# Mutations at the interface of an antibody Fv and a TonB C-terminal domain protein

The target is a TonB C-terminal domain-containing protein from Holophagaceae, and the sequence used may be a single domain of it. The site addressed by the binder, an antibody Fv, consists mostly of loops.

Target sequence: MVGGTGKVMDFDFSQIKVKYQPPAPPYPPLAKIAKIQGTVVVEIVVGPDGVPTSAVAKEGPPQLRPTAEAYAMHWRFEPALVNGTPQYARFKLTMPFRLR

Starting Fv: VH: EVQLVESGGGLVQPGGSLRLSCAASGFTISGYTIHWVRQAPGKGLEWVARIIPSGGYTRYADSVKGRFTISADTSKNTAYLQMNSLRAEDTAVYYCSRSDISGRTELDVWGQGTLVTVSS VL: DIQMTQSPSSLSASVGDRVTITCRASQDVGKSLAWYQQKPGKAPKLLIYSADKLESGVPSRFSGSRSGTDFTLTISSLQPEDFATYYCQQDLFFPYTFGQGTKVEIK

Predicted complex (target, then binder):
Amino acid sequence: MVGGTGKVMDFDFSQIKVKYQPPAPPYPPLAKIAKIQGTVVVEIVVGPDGVPTSAVAKEGPPQLRPTAEAYAMHWRFEPALVNGTPQYARFKLTMPFRLR
Amino acid sequence: EVQLVESGGGLVQPGGSLRLSCAASGFTISGYTIHWVRQAPGKGLEWVARIIPSGGYTRYADSVKGRFTISADTSKNTAYLQMNSLRAEDTAVYYCSRSDISGRTELDVWGQGTLVTVSS
Amino acid sequence: DIQMTQSPSSLSASVGDRVTITCRASQDVGKSLAWYQQKPGKAPKLLIYSADKLESGVPSRFSGSRSGTDFTLTISSLQPEDFATYYCQQDLFFPYTFGQGTKVEIK
């Protein structure tokens, strides 16, 4: 689970380099009908290879959270290096959902 | 002068085991990601496994998961592939290769390969 | 798993010809696509990484491009030493997958 030292390091998103952000997912149909909008904050853990190992929504409308979590798992990141050693990284992704 | 050299291939019966070695020179494996890629005779390339030696973080193709173990010994600058429960379909030339530790997986250095034949 | 479909499976061309090989990913892989050259009895050699970036030491007649999930390797003026099999590989999503290969023969 944890890289190098067995430790998950905390980062701000501004310290993370994104390798790939997937195309936005379709708006969840029931949320669209109900006109539910908002920002979902997802706490993500990324392994030493830059691949998400978990994504858990911490804030935002419950109807949008599963979509945000699944979407976050398809992101790819450059590994977070500490003294040249890749680490597990924990940080937050902010995902606005707007009907426009 | 960056080089990878595989060894340990040979003829083995189905159900048997074999350990391949990938010796690196001209660079330190702890600064890279090490992969195994195989090619069955007359066929294309298939990615098998990779390790990030600086933390021992591994990934496997589904076809070998549970049977093969990739490992690294940074003090010997060498990676290994332990292959157990071998099957006829594991017959291939096995290449080791490297990619950047930054998580990029393009394989910029390859060994010349070692042949594994699984036959009764 | 992401399928990488190469086209054509083989081709014959003359020295000096412009050669184009295509590779289609079964889903979006961004620019995370590499091209390799393999000559008989030899290990593969990296040509192009990140869809369109030329690896150091590779002749400038090789180039790569991307349009969505379609990727192209181009050899602008085929040389005798370019007789080989070419493979694409997506390196974004696990497991990493190769195309089936394109054999280029010199007429």
């Amino acid at each position: 689970m944890v890289g190098g030292t067995g430790k998950v390091m905390d980062f701000d998103f501004s310290q993370i380099k994104v390798k790939y952000q997937p195309p936005a997912p379709p708006y969840p149909p029931l949320a669209k009908i109900a006109k539910i909008q908002g920002t979902v904050v997802v706490e993500i853990v990324v392994g030493p290879d830059g691949v998400p190992t978990s994504a858990v929504a911490k804030e935002g409308p419950p109807q949008l959270r599963p979509t945000a979590e699944a979407y976050a798992m398809h992101w790819r990141f450059e590994p977070a290096l500490v003294n040249g050693t890749p680490q597990y990284a924990r940080f937050k992704l902010t995902m606005p959902f707007r009907l426009r | 002068e960056v080089q990878l050299v595989e060894s340990g291939g040979g003829l083995v019966q189905p159900g048997g085991s074999l350990r391949l070695s990938c010796a690196a020179s001209g660079f330190t494996i702890s600064g890279y990601t090490i992969h195994w890629v195989r090619q069955a005779p007359g066929k294309g390339l298939e990615w098998v496994a990779r390790i990030i030696p600086s933390g021992g973080y591994t990934r496997y193709a589904d076809s070998v998961k549970g049977r093969f173990t990739i490992s690294a010994d940074t003090s010997k600058n060498t990676a290994y592939l332990q292959m157990n429960s071998l099957r006829a379909e594991d017959t291939a030339v096995y290449y080791c290769s490297r990619s950047d530790i930054s998580g990029r997986t393009e394989l910029d250095v390859w060994g010349q390969g070692t042949l594994v034949t699984v036959s009764s | 798993d992401i399928q990488m479909t190469q086209s054509p499976s083989s081709l014959s061309a003359s020295v000096g010809d412009r050669v184009t090989i295509t590779c289609r990913a079964s889903q979006d892989v961004g620019k995370s696509l590499a091209w390799y050259q393999q000559k008989p009895g030899k290990a593969p050699k990296l040509l192009i990484y990140s869809a369109d970036k030329l690896e150091s030491g590779v002749p400038s007649r090789f180039s790569g491009s991307r349009s969505g999930t379609d990727f192209t390797l181009t050899i602008s003026s085929l040389q005798p030493e370019d007789f080989a099999t070419y493979y694409c590989q997506q390196d974004l999503f696990f497991p990493y997958t190769f195309g089936q290969g394109t054999k280029v023969e010199i007429k």

All structures and outcomes here come from computed predictions, not from measurements of affinity. Binder residues are labelled VH or VL and numbered sequentially along each chain; residues without a chain label belong to the target.

At the start, VH Arg50 and VH Arg59 of CDR-H2 form salt bridges with Asp49. VH Ile52 lies against Pro48 and Asp49, and VH Tyr57 against Pro48. In CDR-H3, VH Ile101 meets Pro86, and the VH Gly103 backbone hydrogen-bonds to Lys19. VL Asp28 of CDR-L1 hydrogen-bonds to Tyr20, while VL Leu92 and VL Phe93 of CDR-L3 together cover Lys19, Tyr20 and Arg76. Each variant is made from, and compared with, the running best, initially this Fv.

## CDR-H2 and the loops around Pro48 and Pro86

When introduced into this binder, VH Tyr57Leu and VH Ile101Leu are predicted to impair binding. VH Leu57 still meets Pro48 and adds Asp49, and VH Leu101 still meets Pro86, so the contacts do not explain the decline. The starting Fv remains the running best.

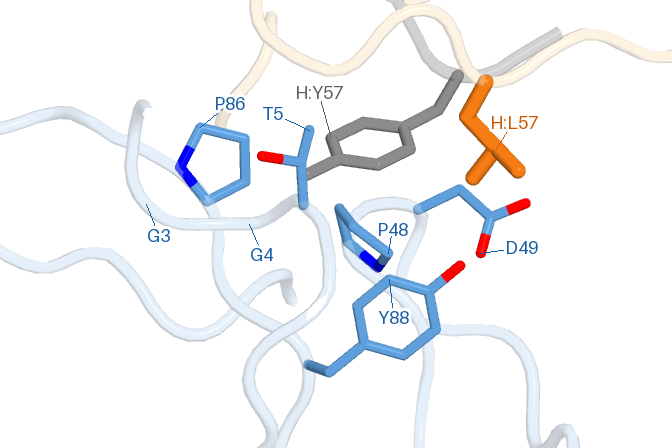
VH Tyr57Leu near Pro48, Asp49 and Tyr88, with the old side chain in gray, the new one in orange and target residues in blue. Dashes in these pictures mark polar contacts in a single prediction; only those that persist from model to model count as bonds in the text.

For the variant with VH Ile29Leu, VH Ser54Lys and VL Phe94Tyr, predicted binding improves. VH Ser54 only grazes Thr85 and Pro86, whereas the longer lysine hydrogen-bonds to the Gly84 backbone, a plausible source of the gain. VL Tyr94 brushes Asp49 and Val51, and VH position 29, in CDR-H1, has no stable contact before or after. Elsewhere, VH Ser102 settles against Pro79, and the VH Gly103 backbone switches from Lys19 to Glu78. All three mutations are carried forward.

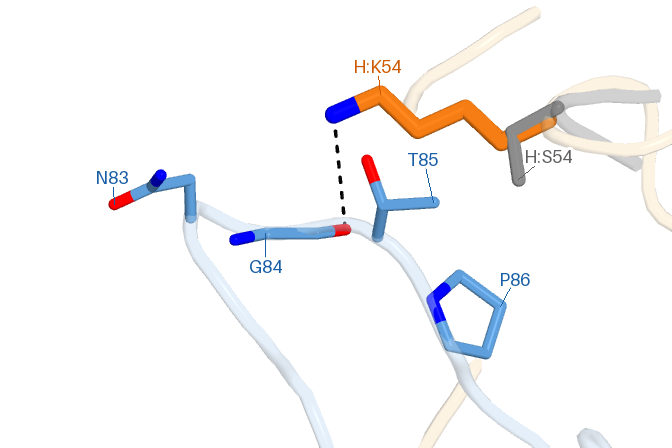
VH Ser54Lys beside Asn83, Gly84, Thr85 and Pro86.

VH Ile52Lys with VH Thr58Val makes predicted binding much weaker. The lysine lies against Asp49, as the isoleucine does, without gaining a salt bridge. Valine lacks the threonine hydroxyl, and the hydrogen bond to the Met1 backbone disappears, as do the contacts of VH Lys54 with Gly84 and VH Ser102 with Pro79. Another positive charge may be poorly tolerated where two arginines already serve Asp49. Neither mutation is kept.

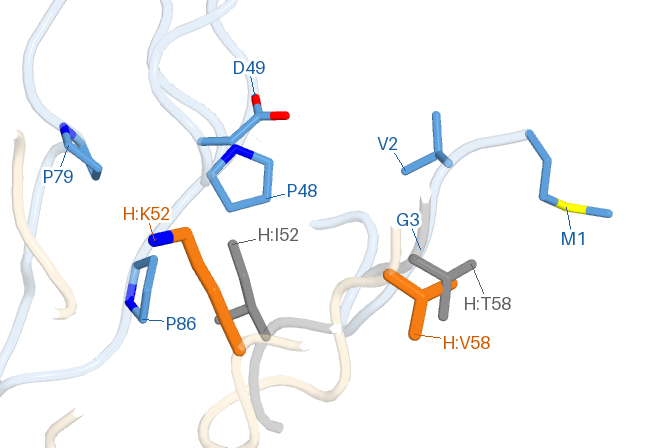
VH Ile52Lys and VH Thr58Val with Met1, Pro48 and Asp49.

With VH Ile52Lys and VH Tyr57Leu, the modelled association deteriorates sharply. In the running best, VH Ile52 meets Asp49 and the VH Tyr57 ring spans Pro48 and Tyr88. The variant cannot be placed reliably on the target, so its contacts are unknown. Each mutation has now appeared in two unfavorable pairs, and both are dropped.

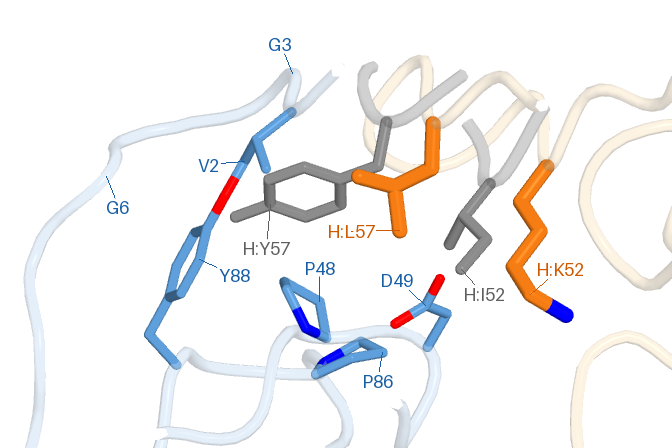
VH Tyr57Leu and VH Ile52Lys with Pro48, Asp49 and Tyr88.

The VH Gly55Val, VH Tyr57Gly variant's engagement with the target is predicted to intensify. Removing the tyrosine ring gives up its contacts with Pro48 and Tyr88, but valine reaches both Pro48 and Pro86 from a previously unengaged position. A compact hydrophobic group plausibly suits these two proline rings. VH Ile52 also regains Pro48, and VL Tyr94 rests on Val51, while VH Ser102 leaves Pro79 and VH Gly103 returns from Glu78 to Lys19. This variant becomes the running best.

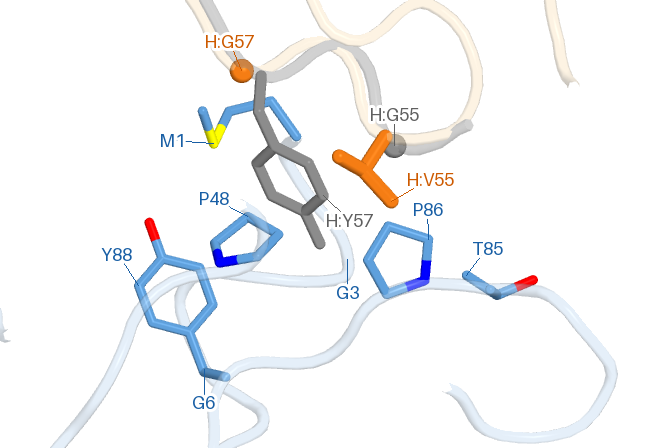
VH Gly55Val and VH Tyr57Gly with Pro48, Pro86 and Tyr88.

When introduced together, the reversions VH Lys54Ser and VH Val55Gly impair predicted binding. The smaller residues only skim the target, giving up the Gly84 hydrogen bond and the packing against Thr85, Pro48 and Pro86. VH Ile52 also loses Pro48. This suggests that the tip of CDR-H2 benefits from side chains long enough to reach both target loops. The running best is unchanged.

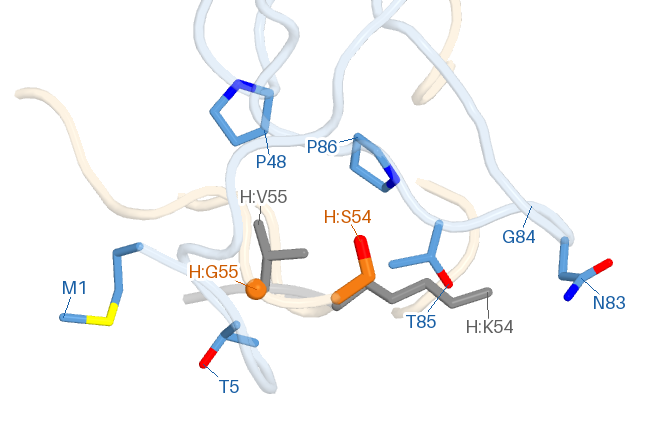
VH Lys54Ser and VH Val55Gly with Pro48, Gly84, Thr85 and Pro86.

## CDR-H2 with the contacts around Lys19 and Tyr20

For the variant with VH Val55Thr, VL Leu92Met and VL Phe93Tyr, predicted binding deteriorates greatly. The mutations alter two packing sites at once: the proline pair, and the patch of Lys19, Tyr20 and Arg76. Threonine's hydroxyl may suit the prolines less than valine's methyl does, but no dependable bound structure emerges to support this. The variant is set aside.

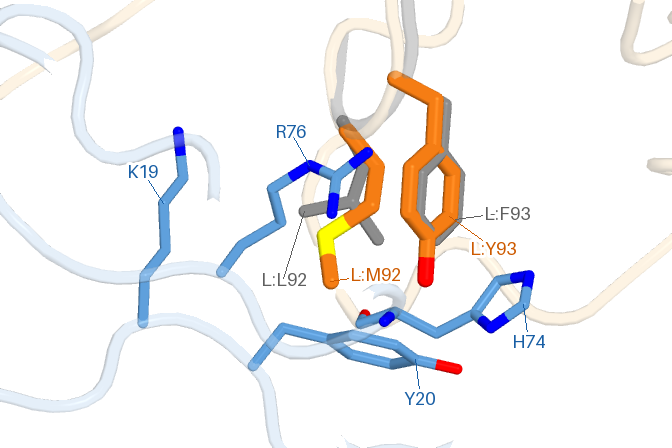
VL Phe93Tyr and VL Leu92Met, overlaid on the running best's pose, with Lys19, Tyr20, His74 and Arg76.

Combining VH Lys54Ser, VH Gly56Asp and VH Thr105Ser makes computed binding much weaker. VH Ser54 loses the Gly84 hydrogen bond, and VH Ser105, in CDR-H3, loses the threonine's bond to Lys19 despite retaining a hydroxyl. The aspartate offers only glancing contact with Val2 and Gly4. VH Val55 also releases Pro86, and VH Gly103 releases Lys19, so two regions appear to loosen together. None of the three is retained.

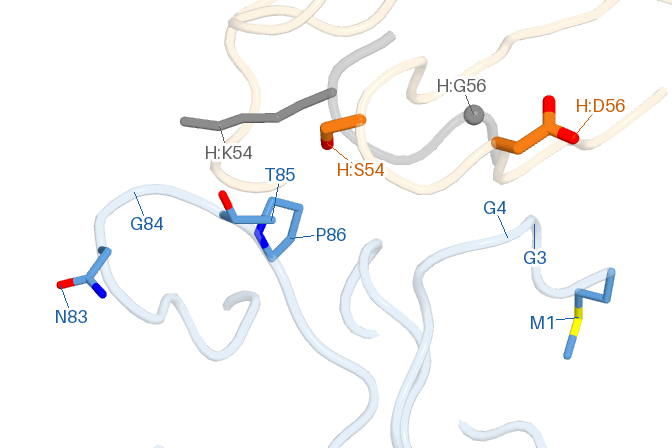
VH Lys54Ser and VH Gly56Asp with Gly4, Gly84, Thr85 and Pro86.

With VL Asp28Gly, VL Phe93Tyr and VL Tyr94Gln, the association deteriorates in the model. Glycine forfeits the aspartate's hydrogen bond and packing with Tyr20, and glutamine hardly reaches Val51, where the tyrosine ring rests. VL Tyr93 keeps Tyr20 and Arg76 and adds a hydrogen bond to the His74 backbone, which apparently does not offset the losses. The running best stands.

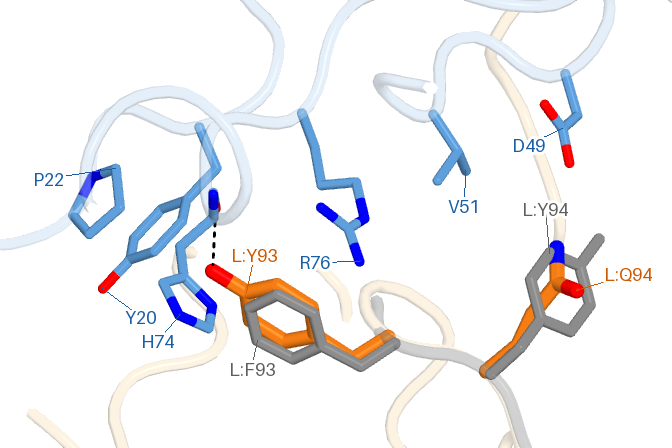
VL Phe93Tyr and VL Tyr94Gln with Tyr20, Val51, His74 and Arg76.

## CDR-H3 and neighboring loops

The VH Ile52Trp, VH Ile101Trp variant's predicted engagement fades markedly. VH Trp52 adds Pro79 and Pro86 to its contacts with Pro48 and Asp49, and VL Tyr94 gains a hydrogen bond to Asp49. However, VH Trp101 and VH Val55 both lose Pro86, and VH Arg50 and VH Arg59 no longer pack against Asp49 and Val51, respectively. The bulky indoles probably disturb the fit of their neighbors. Both isoleucines stay.

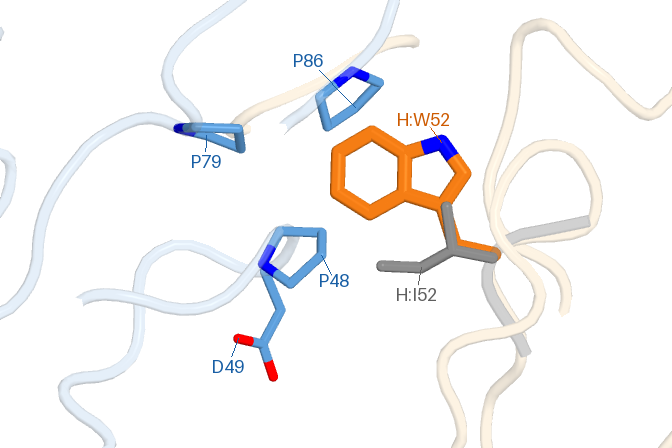
VH Ile52Trp among Pro48, Asp49, Pro79 and Pro86.

When introduced into the running best, VH Lys54Ser and VH Thr105Gly are expected to impair binding severely. They replace the residues that hydrogen-bond to Gly84 and Lys19. Losing both anchors could account for the result, although the variant's placement is too uncertain to show its contacts. It is not carried forward.

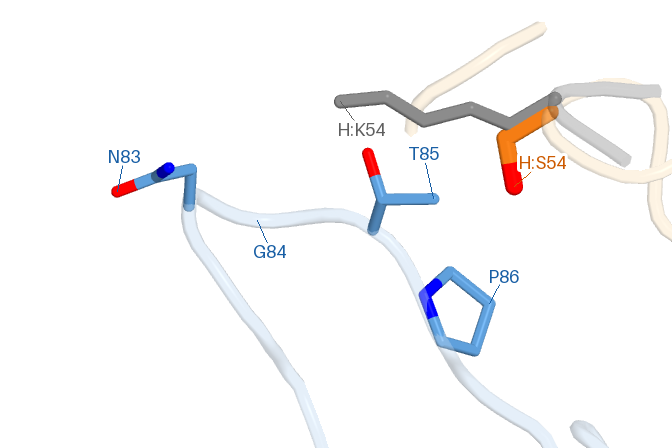
VH Lys54Ser, overlaid on the running best's pose, beside Gly84, Thr85 and Pro86.

For the VH Lys54Leu, VH Gly103Asn variant, computed binding deteriorates. Leucine preserves contact with Thr85 but has no amino group to offer the Gly84 backbone. Asparagine keeps the backbone bond to Lys19 and adds packing and a hydrogen bond with Glu78. The lost bond may outweigh these additions, or CDR-H3 may depend on glycine's flexibility. Both mutations are discarded.

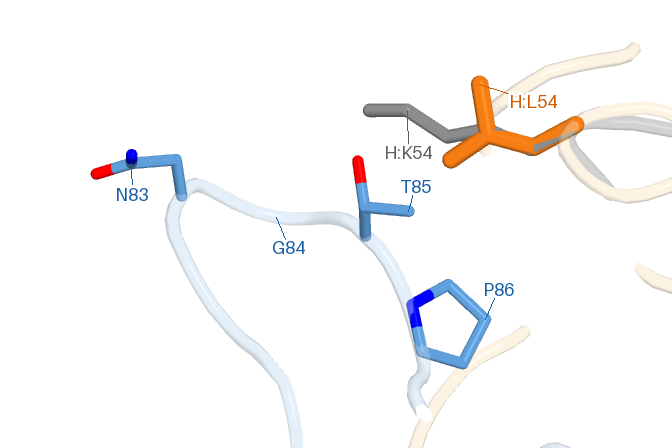
VH Lys54Leu beside Asn83, Gly84, Thr85 and Pro86.

VH Gly57His with VH Asp100Tyr makes predicted binding stronger. Where glycine has no lasting contact, histidine lies against Pro48 and hydrogen-bonds to Tyr88, a dual role suited to a small polar ring. Neither residue at VH position 100 steadily touches the target, but the change may reshape CDR-H3: VH Ser102 now bonds to Glu78 and meets Pro79, and the VH Gly103 backbone moves from Lys19 to Glu78. The two contributions cannot be separated, and both mutations are carried forward.

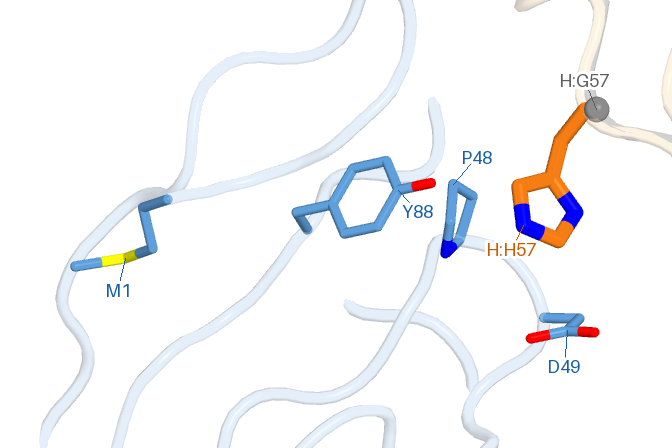
VH Gly57His with Pro48, Asp49 and Tyr88.

With VH Val55Phe and VL Phe93Tyr, the modelled association deteriorates substantially. Both residues keep their partners and gain another, Thr85 for VH Phe55 and His74 for VL Tyr93. Yet VH Arg50 loses its packing against Asp49, VH Ile52 leaves Pro48, and VH Ser102 loses its bond to Glu78. The added bulk may hold neighboring residues off the target. The running best is retained.

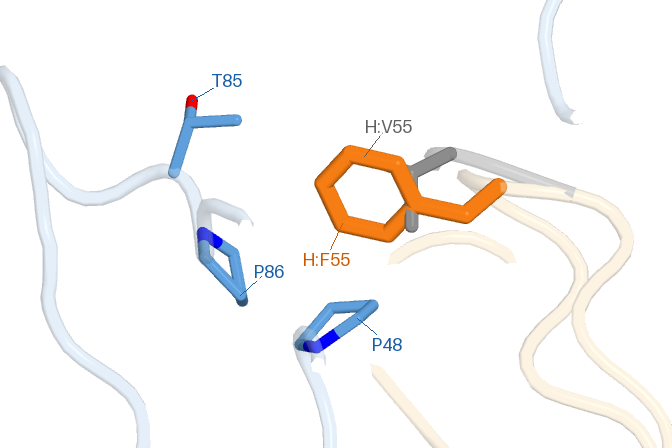
VH Val55Phe with Pro48, Thr85 and Pro86.

For the variant combining VH Val55Gly, VH His57Tyr and VH Thr105Asp, engagement is predicted to fade. Aspartate turns the hydrogen bond with Lys19 into a salt bridge, and tyrosine covers Pro48 and Tyr88 without histidine's hydrogen bond. Glycine abandons both prolines, while VH Ile52 loses Pro48 and VH Ile101 loses Pro86. The new charge pair seems unable to compensate for this lost hydrophobic packing, and the variant is dropped.

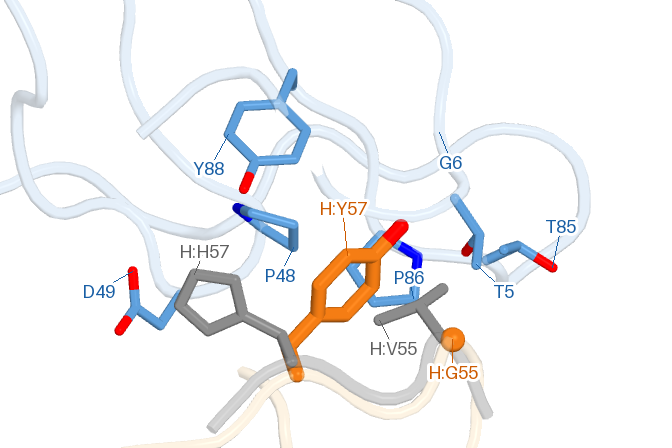
VH His57Tyr and VH Val55Gly with Pro48, Pro86 and Tyr88.

When introduced into this binder, VH Val55Gly, VH His57Phe and VH Gly103Leu greatly impair predicted binding. Glycine again vacates the prolines. Phenylalanine lies against Gly3, Pro48 and Tyr88 but cannot supply histidine's hydrogen bond, and leucine merely preserves the backbone bond to Glu78. VH Ile52 loses Pro48 and VH Ser102 loses Glu78, so both nonpolar and polar losses probably contribute. These mutations are not kept.

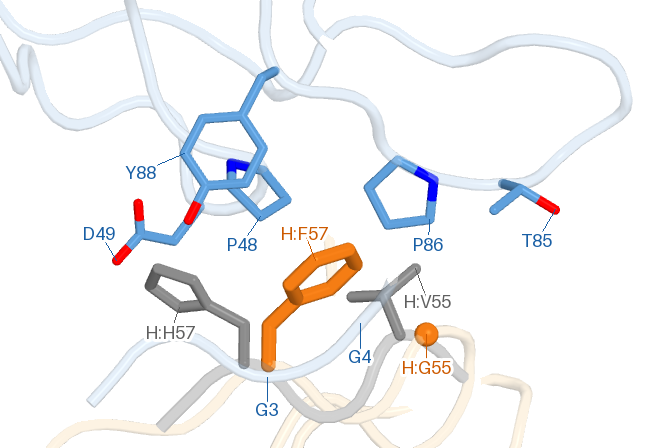
VH His57Phe and VH Val55Gly with Gly3, Pro48, Pro86 and Tyr88.

## The whole interface

The overall best design carries VH Ile29Leu, VH Ser54Lys, VH Gly55Val, VH Tyr57His (by way of glycine), VH Asp100Tyr and VL Phe94Tyr. It is predicted to bind far better than the starting Fv, and its interface is modelled with confidence.

Its sequence: VH: EVQLVESGGGLVQPGGSLRLSCAASGFTLSGYTIHWVRQAPGKGLEWVARIIPKVGHTRYADSVKGRFTISADTSKNTAYLQMNSLRAEDTAVYYCSRSYISGRTELDVWGQGTLVTVSS VL: DIQMTQSPSSLSASVGDRVTITCRASQDVGKSLAWYQQKPGKAPKLLIYSADKLESGVPSRFSGSRSGTDFTLTISSLQPEDFATYYCQQDLFYPYTFGQGTKVEIK

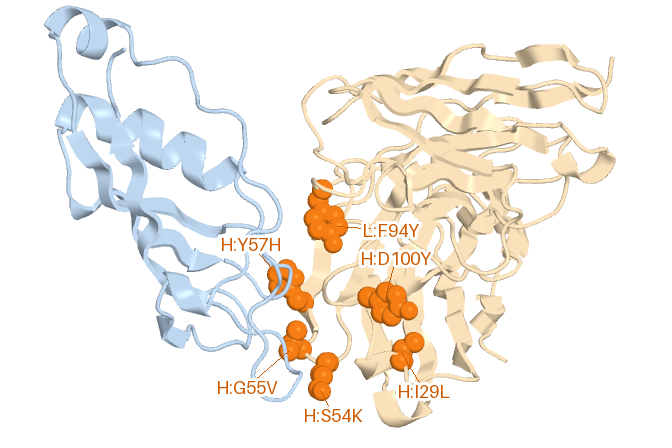
The whole final complex, with the target in pale blue, the binder in pale orange and side chains that differ from the start as orange spheres.

Because every variant combines mutations, preferences at single positions are inferences. The predictions favor modestly sized hydrophobic side chains around Pro48 and Pro86, supplied by VH Ile52, VH Val55 and VH Ile101, with VH Arg50 and VH Arg59 pairing with Asp49. Around this core they favor a long hydrogen-bond donor at VH Lys54, although the final model shows only its packing against Thr85, and a polar ring at VH His57 facing Tyr88. VH Ser102, VH Gly103 and VH Thr105 provide hydrogen bonds to Glu78 and Lys19. VL Asp28 bonds to Tyr20, nonpolar VL Leu92 and VL Phe93 cover Tyr20 and Arg76, and aromatic VL Tyr94 covers Val51.

The predictions disfavor combinations that put lysine or tryptophan at VH position 52, make VH Val55 smaller, bulkier or polar, or replace VH Lys54, VH Ile101, VH Gly103 or VH Thr105. Every variant containing VL Phe93Tyr also fares worse. An added contact is not sufficient in itself: the favored designs extend the interface while keeping both prolines covered.